The target is the probable nicotinate-nucleotide adenylyltransferase from a Flavobacteriales bacterium.

Target sequence: MKIGLFFGTFDPIHLGHTQIAQAVFNMNIVDKIWFIVTPESPFKKNKIIASKTDRIAMVSLALQSHSNFSPSSIEFDLPPPYYTAKTLRHITRKHSSDQFILIMGSDNYSNIHSWNEAEYILKNFQICVYDRDGYKYNNTITPLQPKGRYIDVSSSYIRTHIECKSTERWLNQKVSIYIKQHCLYSQHIEF

Starting binder, 85 residues: QELLSSSDQKIVLGFRLKELEQAEKKGKLKSENSKKFLEFVRSYFRGEIKLSTPEQQKEFYKRKKNSSFSGIIDDADDIYGEGNV

No binding was measured for anything described here; the structures and the outcomes alike are computed predictions.

The first step took the starting design as the baseline and made three substitutions in the binder: glutamate 19 to glutamine, lysine 64 to arginine and valine 85 to glutamine. Glu19, on the first helix, hydrogen-bonded to the target's Thr53 and lay against it. Lys64, on the third helix, formed a salt bridge with the target's Asp54, hydrogen-bonded to its His182 and rested on that same histidine. Val85, at the end of the chain, had no lasting contact. The triple variant was predicted to bind worse, so the baseline stayed as it was. Arg64 kept both the salt bridge and the hydrogen bond but no longer rested on His182, while Gln19 kept its contact with Thr53 without the hydrogen bond. Gln85 touched nothing consistently. The lost contacts at 19 and 64 may both have contributed, but this step could not separate them.

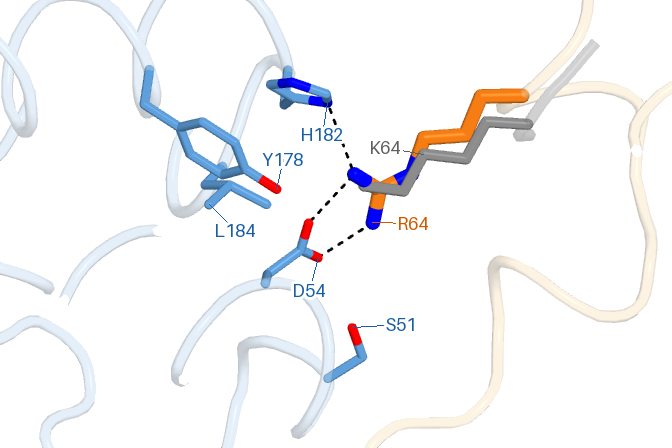
Close-up of lysine 64 to arginine, with the old side chain in gray, the new one in orange and the target's residues, including Asp54, Tyr178 and His182, in blue. Throughout, dashed lines are the polar contacts of just the one model drawn; the text follows the consensus of the predictions, so the two can differ.

The second step changed one residue of the binder's loop after the third helix, serine 70 to aspartate. Ser70 had no steady contact with the target. Predicted affinity was about the same, and the baseline was kept. Asp70 found no partner either, so the added negative charge probably had too little nearby to act on.

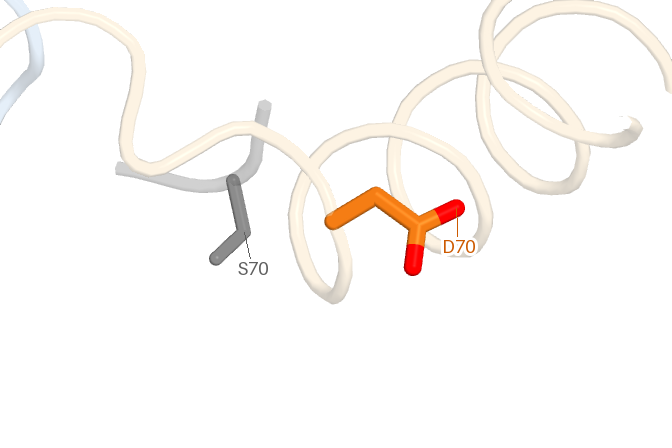
Close-up of serine 70 to aspartate, with the old binder laid onto the new pose and no target residue close enough to be drawn.

The third step tested valine 85 to glutamine by itself, again from the starting design, where Val85 made no lasting contact. Binding was predicted to be essentially unchanged, and the baseline stood. Gln85 now lay against the target's Trp115, but this contact at the chain's end brought no visible gain. The result also makes this substitution an unlikely main cause of the loss in the first step.

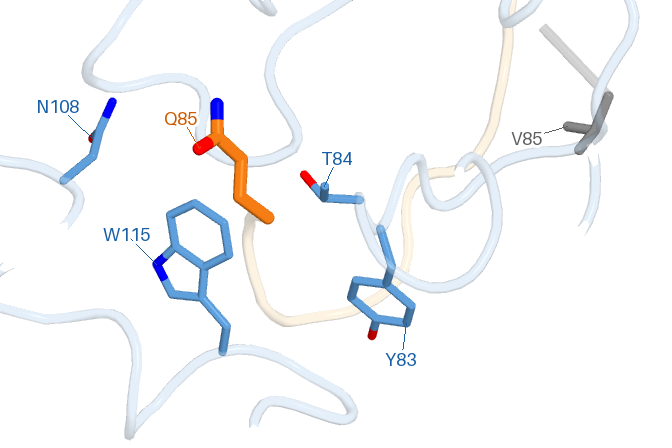
Close-up of valine 85 to glutamine, with the old binder laid onto the new pose and the target's Tyr83, Thr84, Asn108 and Trp115 drawn.

The next substitution was leucine 3 to valine, in the loop that leads into the binder's first helix. Leu3 only grazed the target's Ile177 and Gln181. The variant was a better predicted binder and became the new baseline, so Val3 was carried forward. Val3 grazed the same two residues as before. The listed contacts therefore do not explain the gain; the binder's pose shifted slightly, and a smaller side chain may simply have sat more easily there.

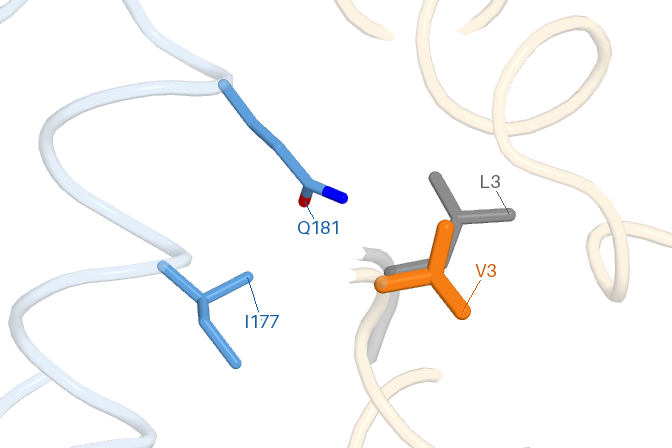
Close-up of leucine 3 to valine, with the target's Ile177 and Gln181 drawn.

With Val3 in place, the fifth step made tyrosine 61 to histidine. Tyr61, on the third helix, lay against the target's Gln181, His182 and Cys183. The substitution was predicted to impair binding severely, and the baseline was kept. His61 still met Gln181 and His182, and even gained a hydrogen bond to His182, but it lost Cys183. Elsewhere, the binder's Val12 and Asp74 picked up contacts with the target's Ala57 and Ser51, while Ile11 came away from Gln64. A likely reason is that the smaller, more polar ring suited this contact poorly, and the new hydrogen bond did not make up for it.

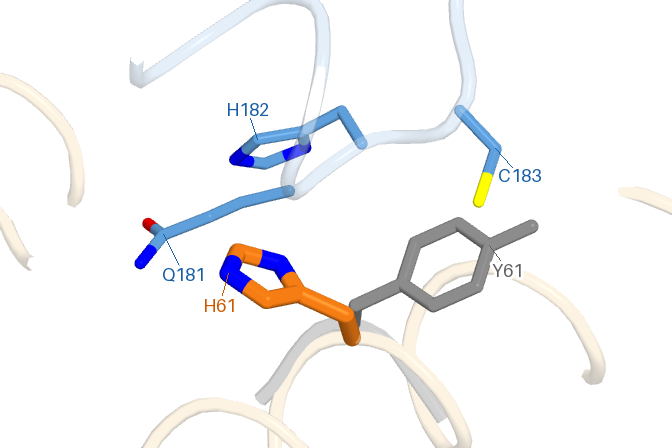
Close-up of tyrosine 61 to histidine, with the target's Gln181, His182 and Cys183 drawn.

The sixth step returned to valine 85 to glutamine, this time on the baseline carrying Val3. Here Val85 lightly touched the target's Thr84 and Trp115. Once more there was no real change in predicted affinity, and the baseline was retained. Gln85 held no steady contact in this pose. Since the valine had touched the target only lightly, there was probably little to lose.

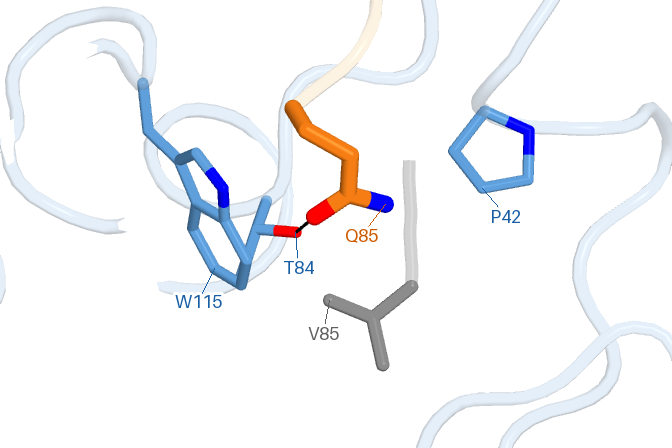
Close-up of valine 85 to glutamine on the Val3 baseline, with the old binder laid onto the new pose and the target's Pro42, Thr84 and Trp115 drawn.

Three substitutions came together in the seventh step: isoleucine 11 to asparagine, glutamate 82 to threonine and valine 85 to tryptophan. Ile11, on the first helix, lay against the target's Gln64. Glu82 and Val85, both in the loop at the end of the chain, made only faint contacts, the first with Tyr83 and the second with Thr84 and Trp115. The combination was expected to be a weaker binder, and the baseline was not replaced. Asn11 exchanged the contact with Gln64 for a hydrogen bond to Ser60, and neither Thr82 nor Trp85 held on to the target. Replacing a greasy side chain with a polar one at position 11 is a plausible cause, though the three changes were never separated.

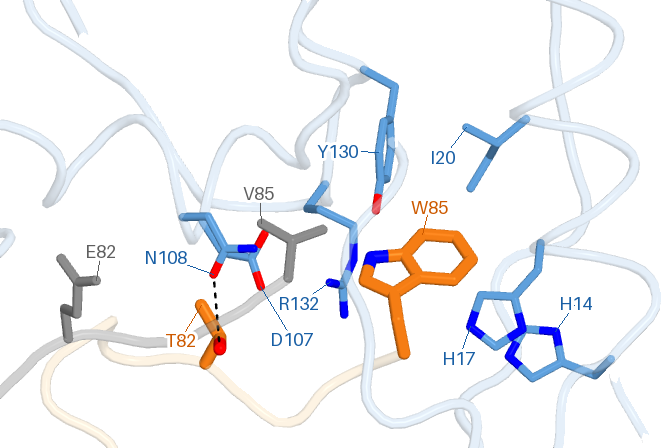
Close-up of valine 85 to tryptophan and glutamate 82 to threonine, with the old binder laid onto the new pose and target residues including His14, His17, Asp107, Tyr130 and Arg132 drawn.

The eighth step was a single substitution on the first helix, aspartate 8 to serine. Asp8 formed a salt bridge with the target's Lys174 and lay against both that lysine and Leu61. Predicted affinity was lower, and Asp8 stayed in the baseline. Ser8 made a hydrogen bond to Gln64 but gave up the salt bridge and both older contacts. Serine carries no charge with which to answer Lys174, which probably accounts for much of the loss.

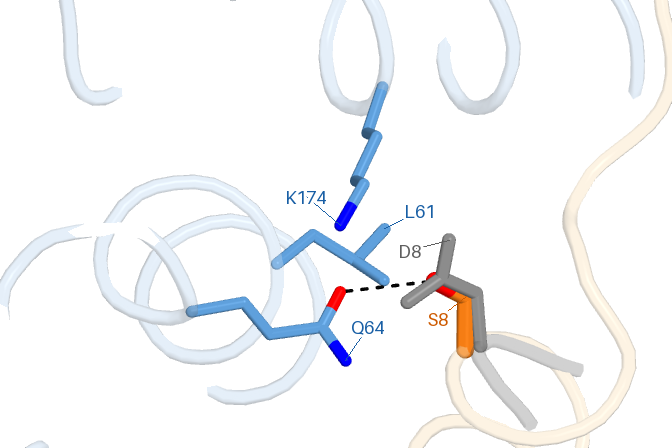
Close-up of aspartate 8 to serine, with the target's Leu61, Gln64 and Lys174 drawn.

Step nine went back to the chain's end with valine 85 to serine. Val85 lightly touched Thr84 and Trp115 of the target. The variant was predicted to bind about as well as the baseline, which was left unchanged. Ser85 made equally faint contact with Phe43 and Trp115, in keeping with a position that contributes little.

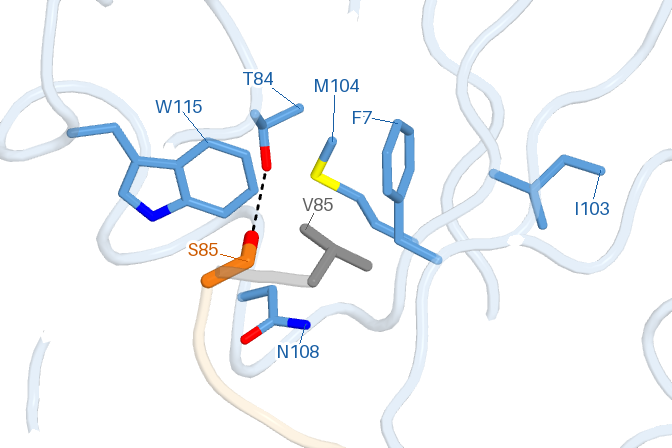
Close-up of valine 85 to serine, with target residues including Phe7, Thr84, Met104, Asn108 and Trp115 drawn.

Step ten combined glutamate 2 to tryptophan, glutamate 19 to glutamine and lysine 64 to isoleucine. Glu2, in the binder's opening loop, lay against the target's Ile177. Glu19 hydrogen-bonded to Thr53, and Lys64 held its salt bridge with Asp54 along with its contacts to His182. The triple variant was a far poorer predicted binder, and the baseline remained. Trp2 moved over to Lys180, Gln19 this time kept both of its contacts with Thr53, and Ile64 had no lasting contact at all. The binder's Leu4, Phe60 and Tyr61 also lost contacts, with Leu61, His182 and Cys183 respectively, while Lys65 and Tyr80 gained new ones with Cys183 and Lys52. An uncharged residue at 64 cannot pair with Asp54, which may be part of the reason, but the bulky Trp2 arrived in the same step.

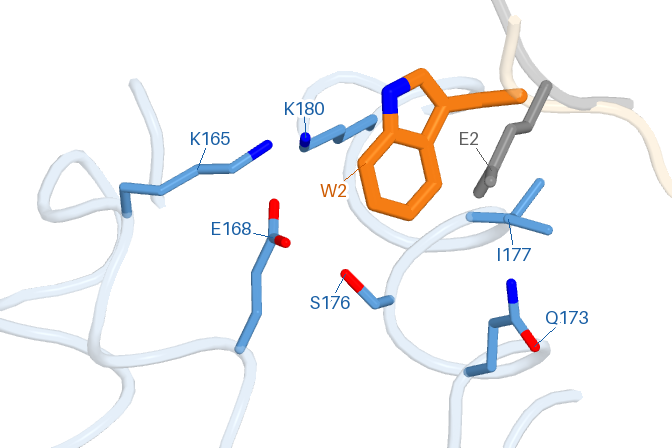
Close-up of glutamate 2 to tryptophan, with target residues including Lys165, Glu168, Ile177 and Lys180 drawn.

Step eleven brought aspartate 8 to glutamate, lysine 64 to glutamate and asparagine 84 to tyrosine. Asp8 and Lys64 held their salt bridges with the target's Lys174 and Asp54, while Asn84, in the last loop, only skimmed Glu40, Phe43 and Tyr83. Binding was predicted to be much worse, and nothing was carried forward. Glu8 reproduced every contact of Asp8, Tyr84 had no steady one, and Glu64 placed a negative charge close to the negative Asp54. That repulsion is the most obvious suspect, although this step alone could not prove it.

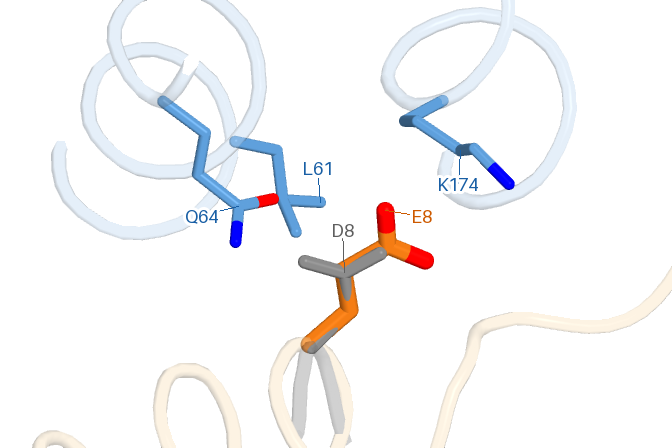
Close-up of aspartate 8 to glutamate, with the target's Leu61, Gln64 and Lys174 drawn.

Step twelve made valine 3 to threonine, proline 54 to alanine and tyrosine 61 to valine. Val3 grazed Ile177 and Gln181, Pro54 on the third helix made no contact with the target, and Tyr61 lay against Gln181, His182 and Cys183. The trio was predicted to improve binding, and the design with Thr3, Ala54 and Val61 became the new baseline. Thr3 grazed the same two residues, Ala54 still touched nothing, and Val61 kept Gln181 and His182 while giving up Cys183. The binder's Asp75 also gained a contact with Lys52, where opposite charges could help. The contacts do not show which of the three substitutions mattered.

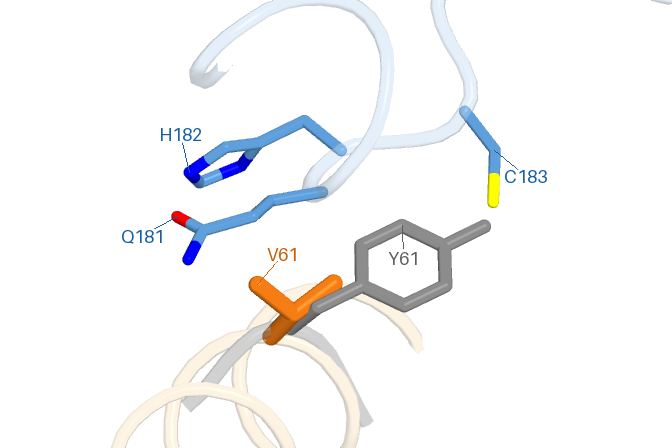
Close-up of tyrosine 61 to valine, with the target's Gln181, His182 and Cys183 drawn.

Step thirteen tested lysine 64 to glutamate alone on this new baseline, where Lys64 still paired with Asp54 and contacted His182. It was predicted to impair binding, and Lys64 was kept. Glu64 again sat near Asp54 with the same charge. Arg16 and Ile73 of the binder gained contacts with Tyr178 and Lys52, but Phe15 lost Ala57, and Glu19 lost Thr53 altogether. Replacing attraction with repulsion is the simplest explanation, and it makes this substitution a likely contributor to the loss in step eleven.

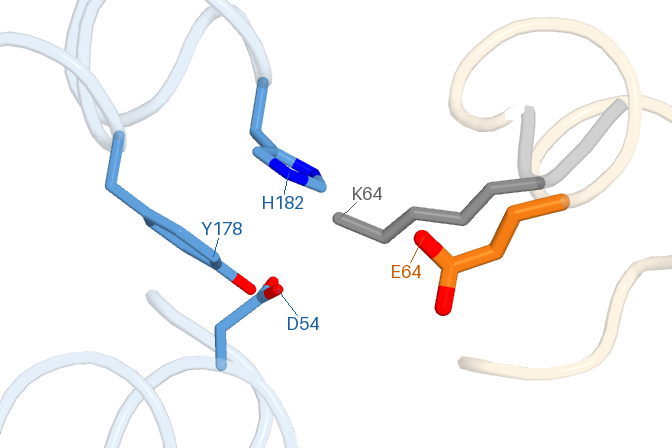
Close-up of lysine 64 to glutamate, with the target's Asp54, Tyr178 and His182 drawn.

Step fourteen was lysine 18 to methionine, on the first helix. Lys18 hydrogen-bonded to the target's Ser73. Predicted affinity hardly moved, and the baseline was kept. Met18, which cannot form that side-chain hydrogen bond, only brushed Ser73, so the bond probably counted for little.

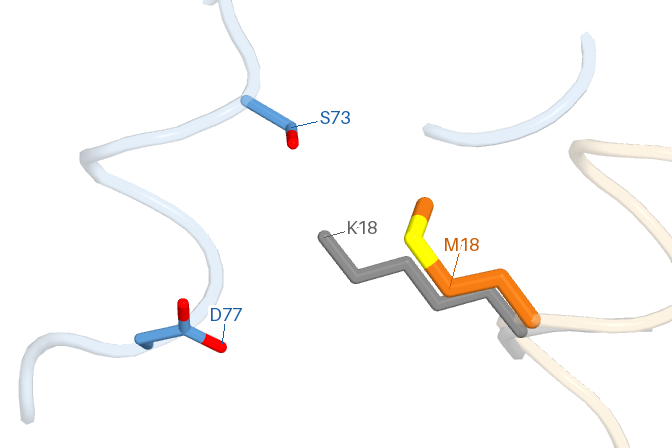
Close-up of lysine 18 to methionine, with the target's Ser73 and Asp77 drawn.

Step fifteen combined glutamine 9 to histidine, isoleucine 79 to arginine and asparagine 84 to isoleucine. Gln9, on the first helix, faintly touched Gln181; Ile79, in the last loop, faintly touched Glu40; and Asn84 lay against Pro42. The result was predicted to be on a par with the baseline, which was not replaced. None of the three new side chains held a steady contact, and Asp75 lost Lys52 as well. These outlying contacts therefore seem to carry little weight, unless opposing effects cancelled out.

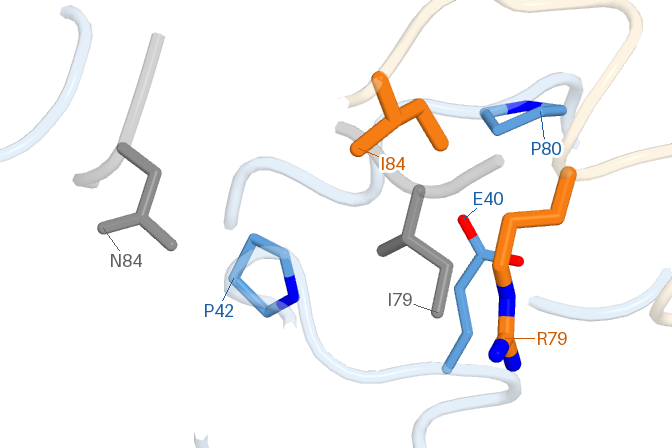
Close-up of isoleucine 79 to arginine and asparagine 84 to isoleucine, with the old binder laid onto the new pose and the target's Glu40, Pro42 and Pro80 drawn.

The best design overall was the one from step twelve, with Thr3, Ala54 and Val61. It was predicted to bind far better than the starting design, and its modelled interface was a confident one.

Final binder: QETLSSSDQKIVLGFRLKELEQAEKKGKLKSENSKKFLEFVRSYFRGEIKLSTAEQQKEFVKRKKNSSFSGIIDDADDIYGEGNV

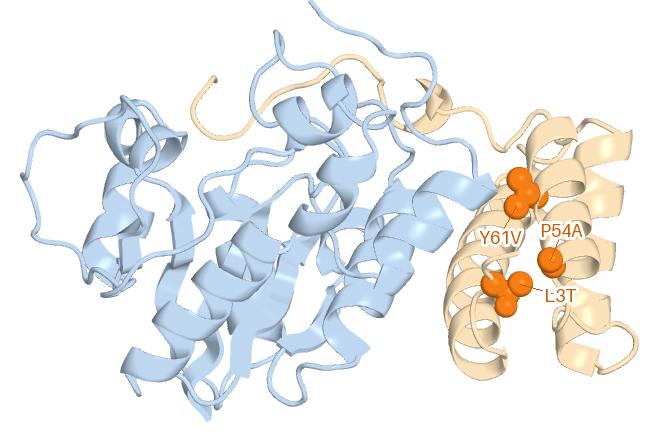
The whole final complex, with the target in pale blue, the binder in pale orange and the side chains that differ from the start shown as orange spheres.

Taken together, the predictions favor a binder whose first and third helices match the target's charges and cover its greasy patches. Position 8 calls for an acid to meet Lys174: serine alone was predicted to be worse, while glutamate kept the contacts but was tried only within a failing trio. Position 64 calls for lysine, facing Asp54 and His182. Glutamate there was unfavorable by itself, and arginine and isoleucine appeared only in combinations that lost. Arg16 also pairs with Asp54 and was never varied.

Between these charges, Leu4, Val12 and Phe15 offer nonpolar surface to Leu61, Ile177, Ile56 and Ala57, and are best left greasy on general grounds, though none was tested. Ile11 probably belongs with them, since asparagine there came with a predicted loss, but in mixed company. Glu19 is worth keeping beside Thr53, with similar doubt about glutamine.

Near His182, Phe60 supplies an aromatic face, and position 61 accepted valine within an improved trio, whereas histidine was strongly unfavorable. Position 3 favored valine over leucine, and threonine was accepted in that same trio. Positions 18, 70 and 85 tolerated the single changes tried, so they offer little leverage. The main things to avoid are a negative charge facing Asp54, the loss of the acid facing Lys174, and trust in a single new hydrogen bond to repay lost contacts.